Designing a nanobody against a bacterial ferredoxin subunit

How does a binder cover a surface that is greasy in one place and charged right beside it? That is the problem on the ferredoxin subunit of a bacterial non-heme iron oxygenase. At this site, strands bearing leucines and valines run alongside glutamates and loops carrying asparagine and arginine. Covering the hydrocarbon is generally favorable, but polar groups that lose their water in the process need new partners.

The target sequence: MANFVKVATHGELKPGEGKSLLVENVPIALFYVGDKYYAIEDTCCHRGGPLGEGSVDGLSVACPWHGWEFDLVTGECRTNPGARQRTYEVKVEGNDILVGLE

The starting nanobody: DVQLVESGGGSVQAGGSLRLSCAASGRTLDDLIMAWFRQAPGKEREFVVAILEERGLTSYADSVKGRFTISVDNAKDTVYLQMNSLKPEDTAVYYCAARDYYHLGTRNYDYWGLGTQVTVSS

Predicted structure:
Amino acid sequence: MANFVKVATHGELKPGEGKSLLVENVPIALFYVGDKYYAIEDTCCHRGGPLGEGSVDGLSVACPWHGWEFDLVTGECRTNPGARQRTYEVKVEGNDILVGLE
Amino acid sequence: DVQLVESGGGSVQAGGSLRLSCAASGRTLDDLIMAWFRQAPGKEREFVVAILEERGLTSYADSVKGRFTISVDNAKDTVYLQMNSLKPEDTAVYYCAARDYYHLGTRNYDYWGLGTQVTVSS
Repeated sequence: MANFVKVATHGELKPGEGKSLLVENVPIALFYVGDKYYAIEDTCCHRGGPLGEGSVDGLSVACPWHGWEFDLVTGECRTNPGARQRTYEVKVEGNDILVGLE
Repeated sequence: DVQLVESGGGSVQAGGSLRLSCAASGRTLDDLIMAWFRQAPGKEREFVVAILEERGLTSYADSVKGRFTISVDNAKDTVYLQMNSLKPEDTAVYYCAARDYYHLGTRNYDYWGLGTQVTVSS
């Protein structure tokens, strides 16, 4: 079962921005792109770089350490097609942005 | 093999302060998410605070925000929980826990201490 936890308030991120967060014991990268929020594991599966601090281009983010690129919707790594970042469900309730932890 | 040993528990009057320590052995704190949990009699264990020191990230339960502060001394491989303005409802066994930063895809903690008792009297 997903456990939804408030992680941010609408307006904290500008369009095209990402942010690294610690949600209980889960490092999460939260992004606001195209009127939607996306959440993925912040710890880059390559070398552990913080994806929330990465460069966002469309629905893609590049890790700031070694530039591996991940799809924000699927978590798929475009730089290394065998790799995938975990994604998390996001809900918006009023001004509250919630992420589903399992 | 990693072991976590808590200390610093005890009894204090409401409004008082305590500092808990969690000493890690077997590896350094590098690449660990360190956390404190607590469990009061008859209640489920609850999250108190976590820190990922290398990223400067912390997460506090709402019930302790502004009163508790987590910190790390990497030279001593020790995590501290400074507890101020203690209330009777803070009475519990406090557990140190750690999760490997690279243990993706799970919320489970890899290592747990045995706990230290904190009692706050009116």

Residues are numbered sequentially along each chain, not by an antibody scheme. Every structure and outcome here is a computed prediction, and none is a lab measurement.

In the starting model, the binder's CDR3 reaches from target N25 across to E41, R47 and R86. CDR2 lies against target L22, E24 and the region around P50, while I33 in CDR1 touches N25 and P27, and framework F47 meets E24. Each variant is built on the best design so far, called the working design, and compared with it.

1. Y101->D + L104->F likely makes the nanobody a much looser binder than the starting design. In CDR3, Y101 lies against target P27, T43 and G48, hydrogen bonding to T43 and the G48 backbone, while L104 rests on E41, T43 and C45. The variant has no reliable pose. Aspartate may be too short to replace the tyrosine, or phenylalanine too bulky for the leucine's place.

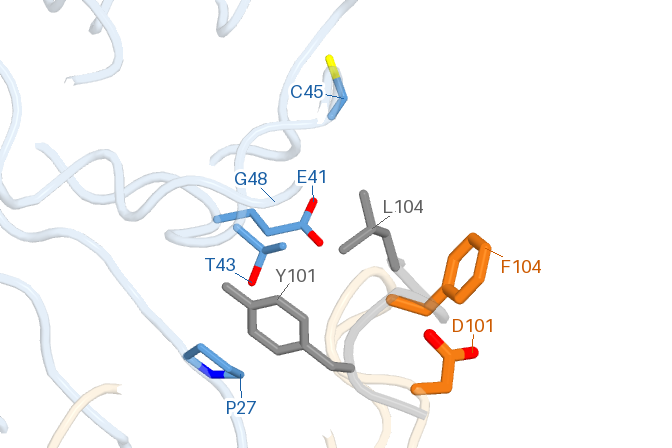
Y101->D + L104->F near target P27, E41, T43, C45 and G48, with old side chains in gray, new ones in orange and target residues in blue. Dashes in these pictures mark polar contacts in a single prediction; the discussion ignores those that don't recur across predictions.

2. Carrying L104->I, the modelled complex appears about as stable as the working design. Isoleucine covers the same target residues, E41, T43 and C45, which suggests that this patch accepts a medium aliphatic side chain with either branching. With nothing gained, leucine stays.

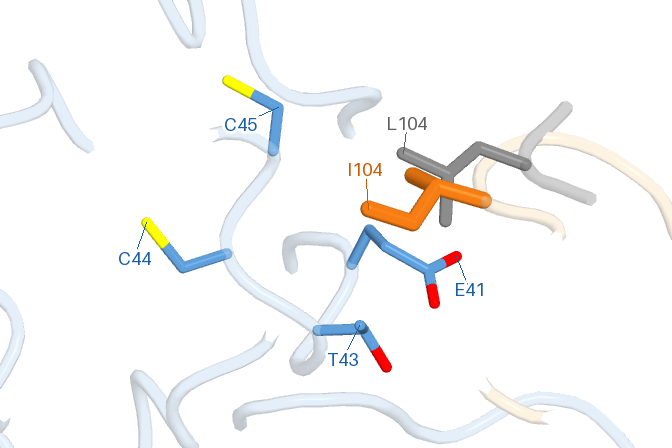
L104->I beside target E41, T43, C44 and C45.

3. My guess from the prediction is that G105->T weakens binding. This CDR3 glycine hydrogen bonds through its backbone to target R86, and with threonine the binder's placement becomes uncertain. A branched side chain may crowd the loop or restrict a backbone shape that glycine adopts easily.

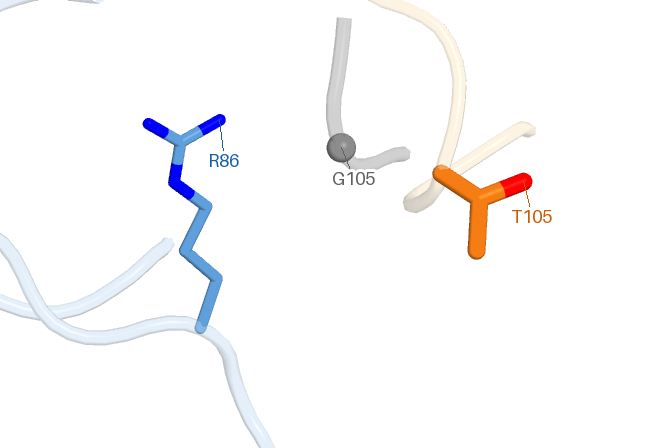
G105->T next to target R86.

4. For S59->R + Y109->K, the prediction is a large regression from the working design. S59 in CDR2 sits against target L22 and E24 and hydrogen bonds to the E24 backbone, while Y109 in CDR3 rests on N25. No dependable pose emerges. Arginine near a glutamate sounds attractive, but it may not fit where serine does, and the lysine could also be responsible.

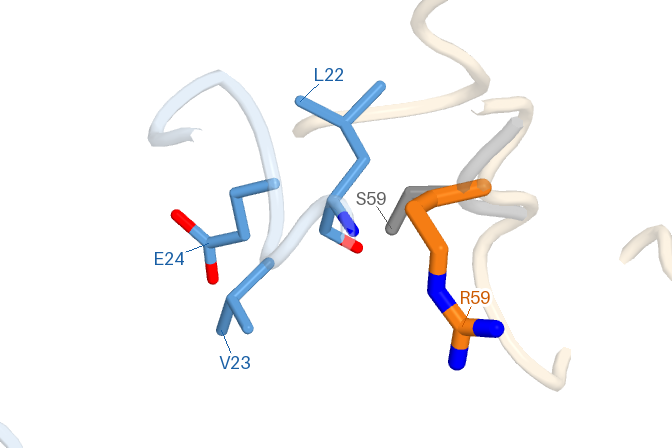
S59->R near target L22, V23 and E24, with the variant laid onto the earlier design's pose.

5. Y101->R + Y102->L is predicted to make a tighter binder. Binder R101 keeps the hydrogen bond to the target's G48 backbone, a natural partner for arginine, but gives up the tyrosine's other contacts. Y102 bonded to the R47 backbone and lay against G48, whereas L102 only grazes T43, R47 and G48. These thinner contacts do not explain the gain. Both substitutions enter the working design.

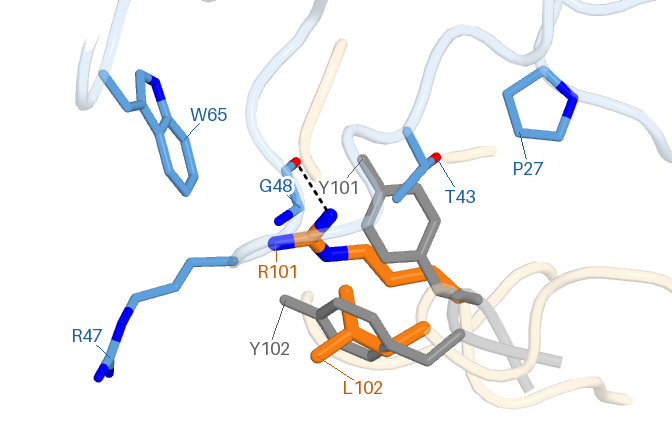
Y101->R + Y102->L among target P27, T43, R47, G48 and W65.

6. With I33->M + S59->F, the computed complex looks far less stable than the working design. I33 ordinarily rests on target N25 and P27, and S59 holds the E24 backbone, but this variant cannot be placed with confidence. Phenylalanine is large and has no hydroxyl to offer, though the methionine may contribute too.

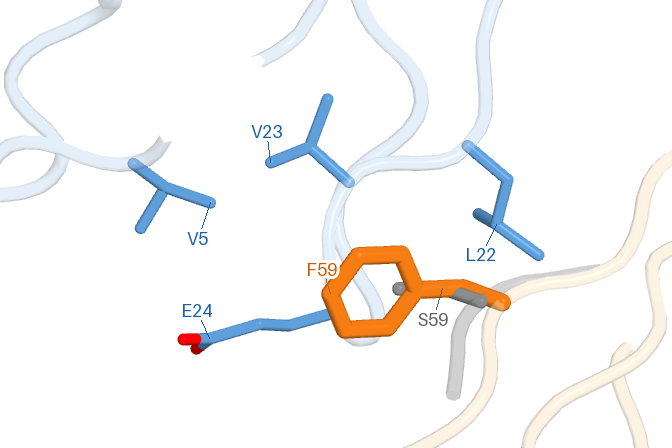
S59->F near target V5, L22, V23 and E24.

7. I expect S59->I + R101->S to weaken binding greatly. Both original residues hydrogen bond to the target's backbone, S59 at E24 and R101 at G48, and the variant yields no trustworthy pose. Isoleucine's side chain cannot hydrogen bond, and serine probably lacks arginine's reach, so both anchors may be lost.

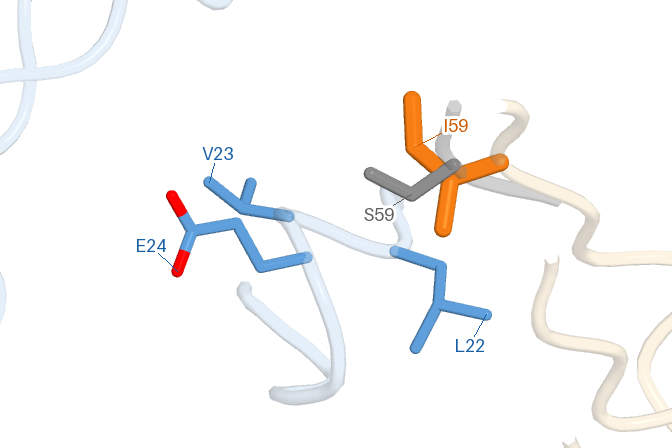
S59->I beside target L22, V23 and E24.

8. L57->Y registers as a large predicted step back from the working design. L57 in CDR2 lies along the target strand at S20, L21 and L22, and tyrosine leaves the binder without a well-defined position. This substitution comes alone, so the loss belongs to it. Leucine apparently fits this largely nonpolar stretch in a way that a rigid, polar-tipped ring does not.

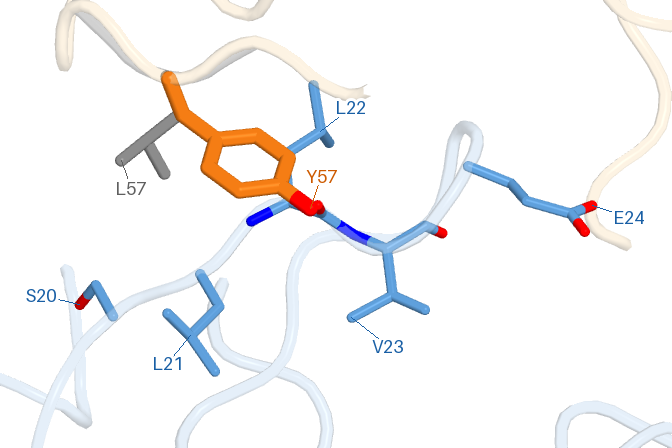
L57->Y along target S20 through E24, with the variant placed on the earlier design's pose.

9. R55->F + R107->Y likely gives a tighter binder in the model. In CDR2, R55 formed a salt bridge with target D42, bonded to the G48 backbone and touched P50. F55 gives up those polar links and lies against P50 and W65, good partners for an aromatic ring. In CDR3, Y107 loses arginine's salt bridges to target E24 and E102 but keeps the backbone bond to N25, contacts V26 and R86, and hydrogen bonds to E41 and Y88. Either trade could drive the gain, and both are carried forward.

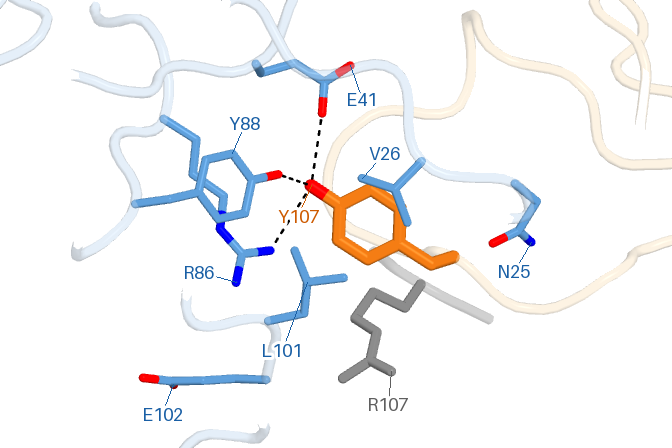
R107->Y among target N25, V26, E41, R86, Y88, L101 and E102.

10. Carrying F55->I + Y109->H, the predicted complex appears much less stable than the working design. F55 rested on target P50 and W65, and Y109 on N25; now there is no convincing pose. Isoleucine may be a poor substitute for a flat ring against tryptophan, but its effect cannot be separated from that of the histidine.

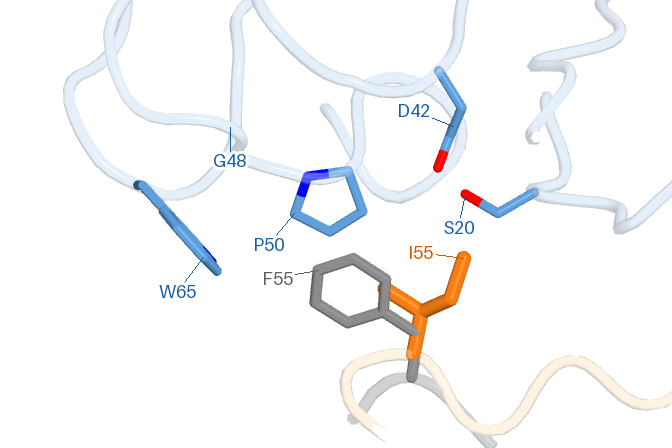
F55->I near target D42, G48, P50 and W65, with the variant superposed on the earlier design's pose.

11. My reading of the model is that Y107->R + Y109->L strengthens binding. The restored R107 exchanges tyrosine's hydrogen bonds for a salt bridge to target E24, keeps the backbone bond to N25 and touches target L101. L109 rests on N25 as tyrosine did. Nearby, binder A50 gains contact with N25, while R99 stops packing against it and I33 loses touch with L22. Both substitutions join the working design. Since arginine is back, variant 9 may have owed its gain to F55, though no variant tests that alone.

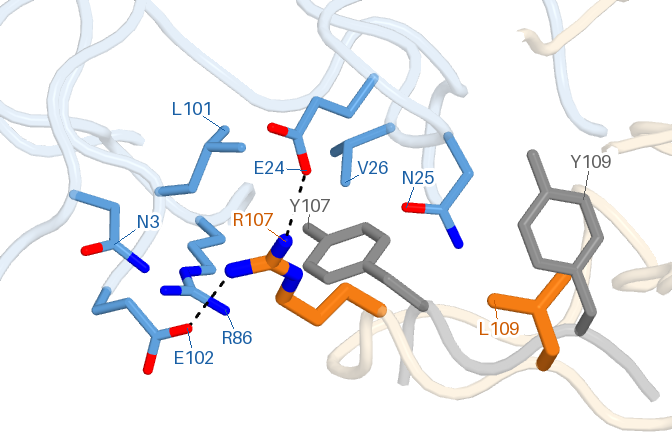
Y107->R + Y109->L near target E24, N25, V26, R86, L101 and E102.

12. The computed verdict on L52->G + L57->F is a steep decline from the working design. In CDR2, L52 only brushes target L22 and P27, while L57 lies on S20 and L22. The variant finds no reliable placement. This echoes variant 8 and suggests that a ring at 57 is troublesome even without a hydroxyl, although glycine at 52 could also loosen the loop.

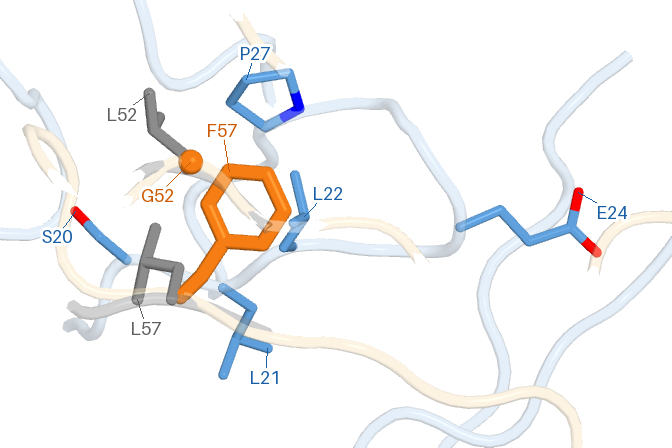
L52->G + L57->F near target S20, L21, L22, E24 and P27, with the variant laid onto the earlier design's pose.

13. R101->S + L104->I is expected to make a far looser binder. R101 bonded to the target's G48 backbone and L104 covered E41, T43 and C45, but the new pose is too uncertain to read. Isoleucine at 104 was neutral in variant 2, on an earlier background, so suspicion falls on the short serine, which also featured in variant 7.

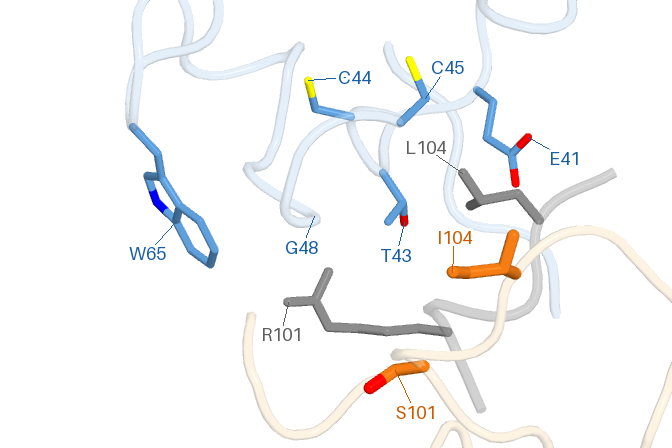
R101->S + L104->I near target E41, T43, C45, G48 and W65, with the variant set on the earlier design's pose.

14. With L102->I, the modelled complex appears far less stable than the working design. L102 makes only glancing contact with target T43 and G48, yet its isomer leaves no credible pose. The contacts do not account for so large an effect. Perhaps branching next to the backbone disturbs the shape of CDR3.

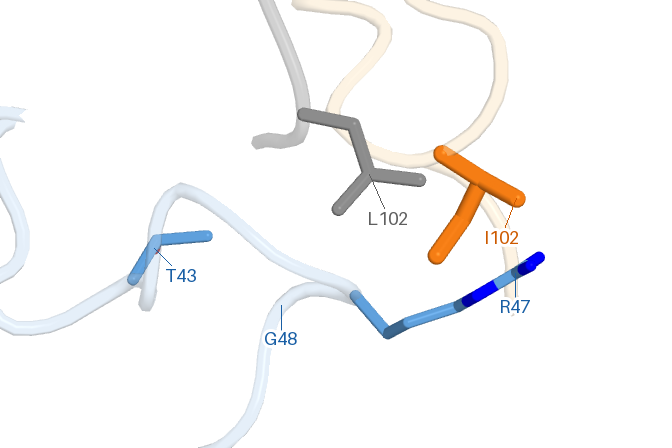
L102->I beside target T43, R47 and G48, with the variant overlaid on the earlier design's pose.

15. My guess, going by the prediction, is that R101->Y sharply weakens binding. Arginine's bond to the target's G48 backbone gives way to an uncertain pose, even though tyrosine made that same bond in the starting design. The preference therefore seems to depend on context: tyrosine may need its original neighbor Y102, or other residues that have since changed.

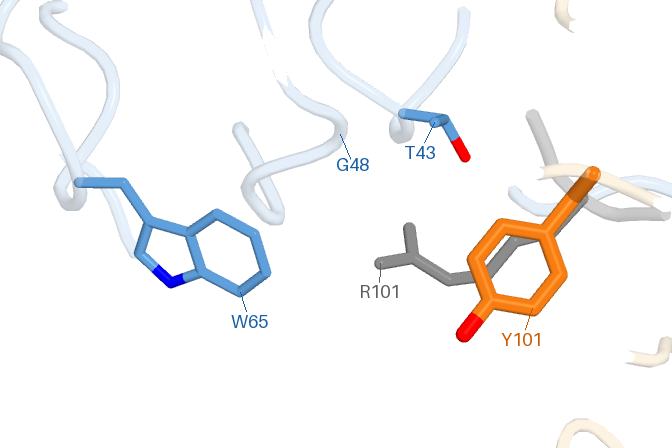
R101->Y near target T43, G48 and W65, with the variant laid onto the earlier design's pose.

16. For L102->F + G105->K, the model reports a large regression from the working design. F102 settles against target T43 and G48, which leucine only skimmed. K105 makes a backbone hydrogen bond to R86, where glycine in this design lightly touched E41 and R86. Binder L52 also gains contact with P27, while L104 loses T43. The added contacts do not explain the outcome, but a side chain at 105 may strain the loop, as variant 3 suggested.

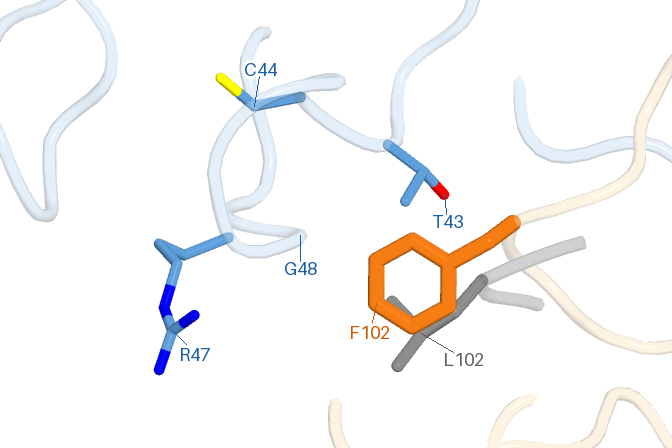
L102->F beside target T43, C44, R47 and G48.

17. E53->P + L104->R likely makes a much looser binder, by prediction. E53 in CDR2 has no steady target contact, whereas L104 covers E41, T43 and C45. The variant has no settled pose. Arginine might pair with E41, but it puts charge where aliphatic side chains have been accepted, and proline could independently distort CDR2.

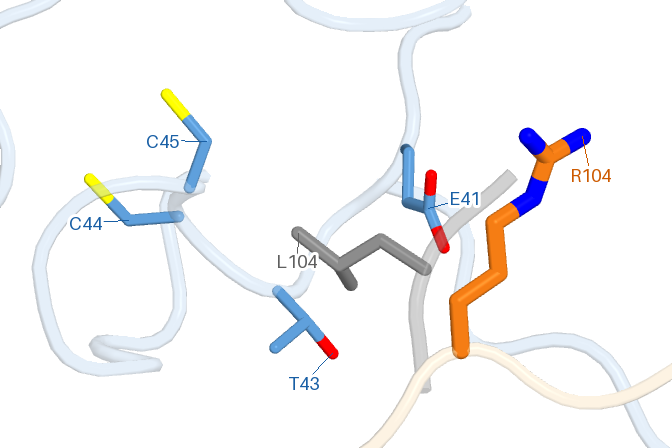
L104->R near target E41, T43, C44 and C45, with the variant superposed on the earlier design's pose.

18. Carrying L109->M, the computed complex appears more stable than the working design. Both side chains rest on target N25, so no new partner explains the gain. Methionine's flexible, unbranched chain may simply fit more closely against the asparagine. M109 is carried forward.

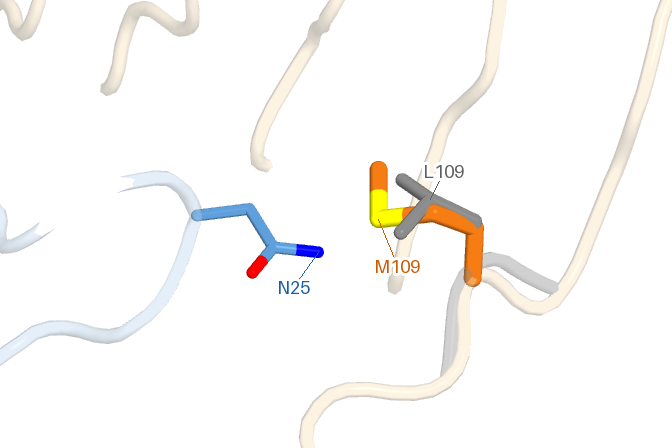
L109->M against target N25.

19. I expect I33->S + M109->Y to weaken binding severely. I33 lies on target N25 and P27 and M109 on N25, and with both replaced the model cannot place the binder reliably. Serine removes much of a nonpolar surface, and tyrosine, though workable in earlier designs, gives up the favored methionine. Both may contribute.

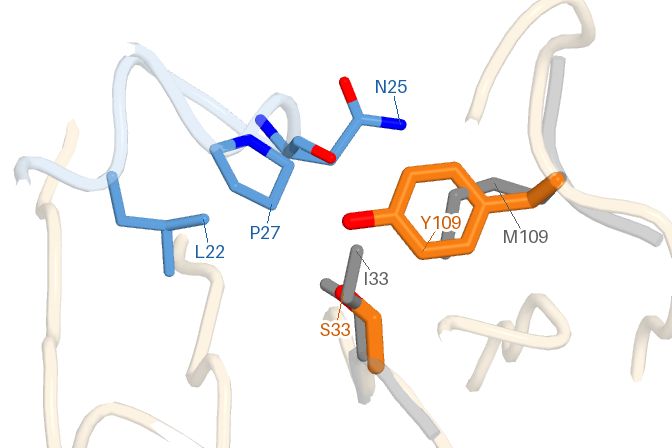
I33->S + M109->Y near target L22, N25 and P27, with the variant laid onto the earlier design's pose.

The best design overall is variant 18, which differs from the start by R55->F + Y101->R + Y102->L + Y109->M. Its interface is modelled with confidence, and it is predicted to bind far better than the starting nanobody.

Its sequence: DVQLVESGGGSVQAGGSLRLSCAASGRTLDDLIMAWFRQAPGKEREFVVAILEEFGLTSYADSVKGRFTISVDNAKDTVYLQMNSLKPEDTAVYYCAARDRLHLGTRNMDYWGLGTQVTVSS

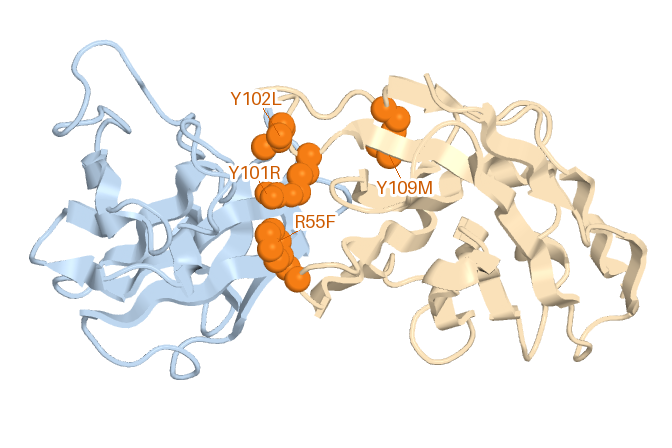
The whole final complex, with the target in pale blue, the binder in pale orange and side chains that differ from the start as orange spheres.

What does this target want from a binder? The predictions favor a close fit around target E24 and N25. Binder I33, A50 and M109 surround N25, while R99 and the backbone of R107 hydrogen bond to it. Methionine is the preferred side chain at 109. At E24, F47 packs alongside, the small, polar S59 bonds to the backbone, and R107 forms a salt bridge while also pairing with target E102. Tyrosine is a workable alternative at 107.

Elsewhere, the predictions favor leucine at binder position 57 against target L21 and L22, and phenylalanine at 55 against W65, although the latter arrived as part of a pair. In CDR3 they favor arginine at 101 to reach the G48 backbone, leucine beside it at 102, leucine or isoleucine at 104 over E41, T43 and C45, and glycine at 105, whose backbone bonds to E41 and R86.

The clearest things to avoid, each predicted to hurt on its own, are tyrosine at 57, isoleucine at 102, threonine at 105, and a return to tyrosine at 101 in the improved design. Larger residues at 59, short ones at 101, phenylalanine or arginine at 104, and replacements for I33 also fare badly, but only in paired substitutions, so those warnings are less certain.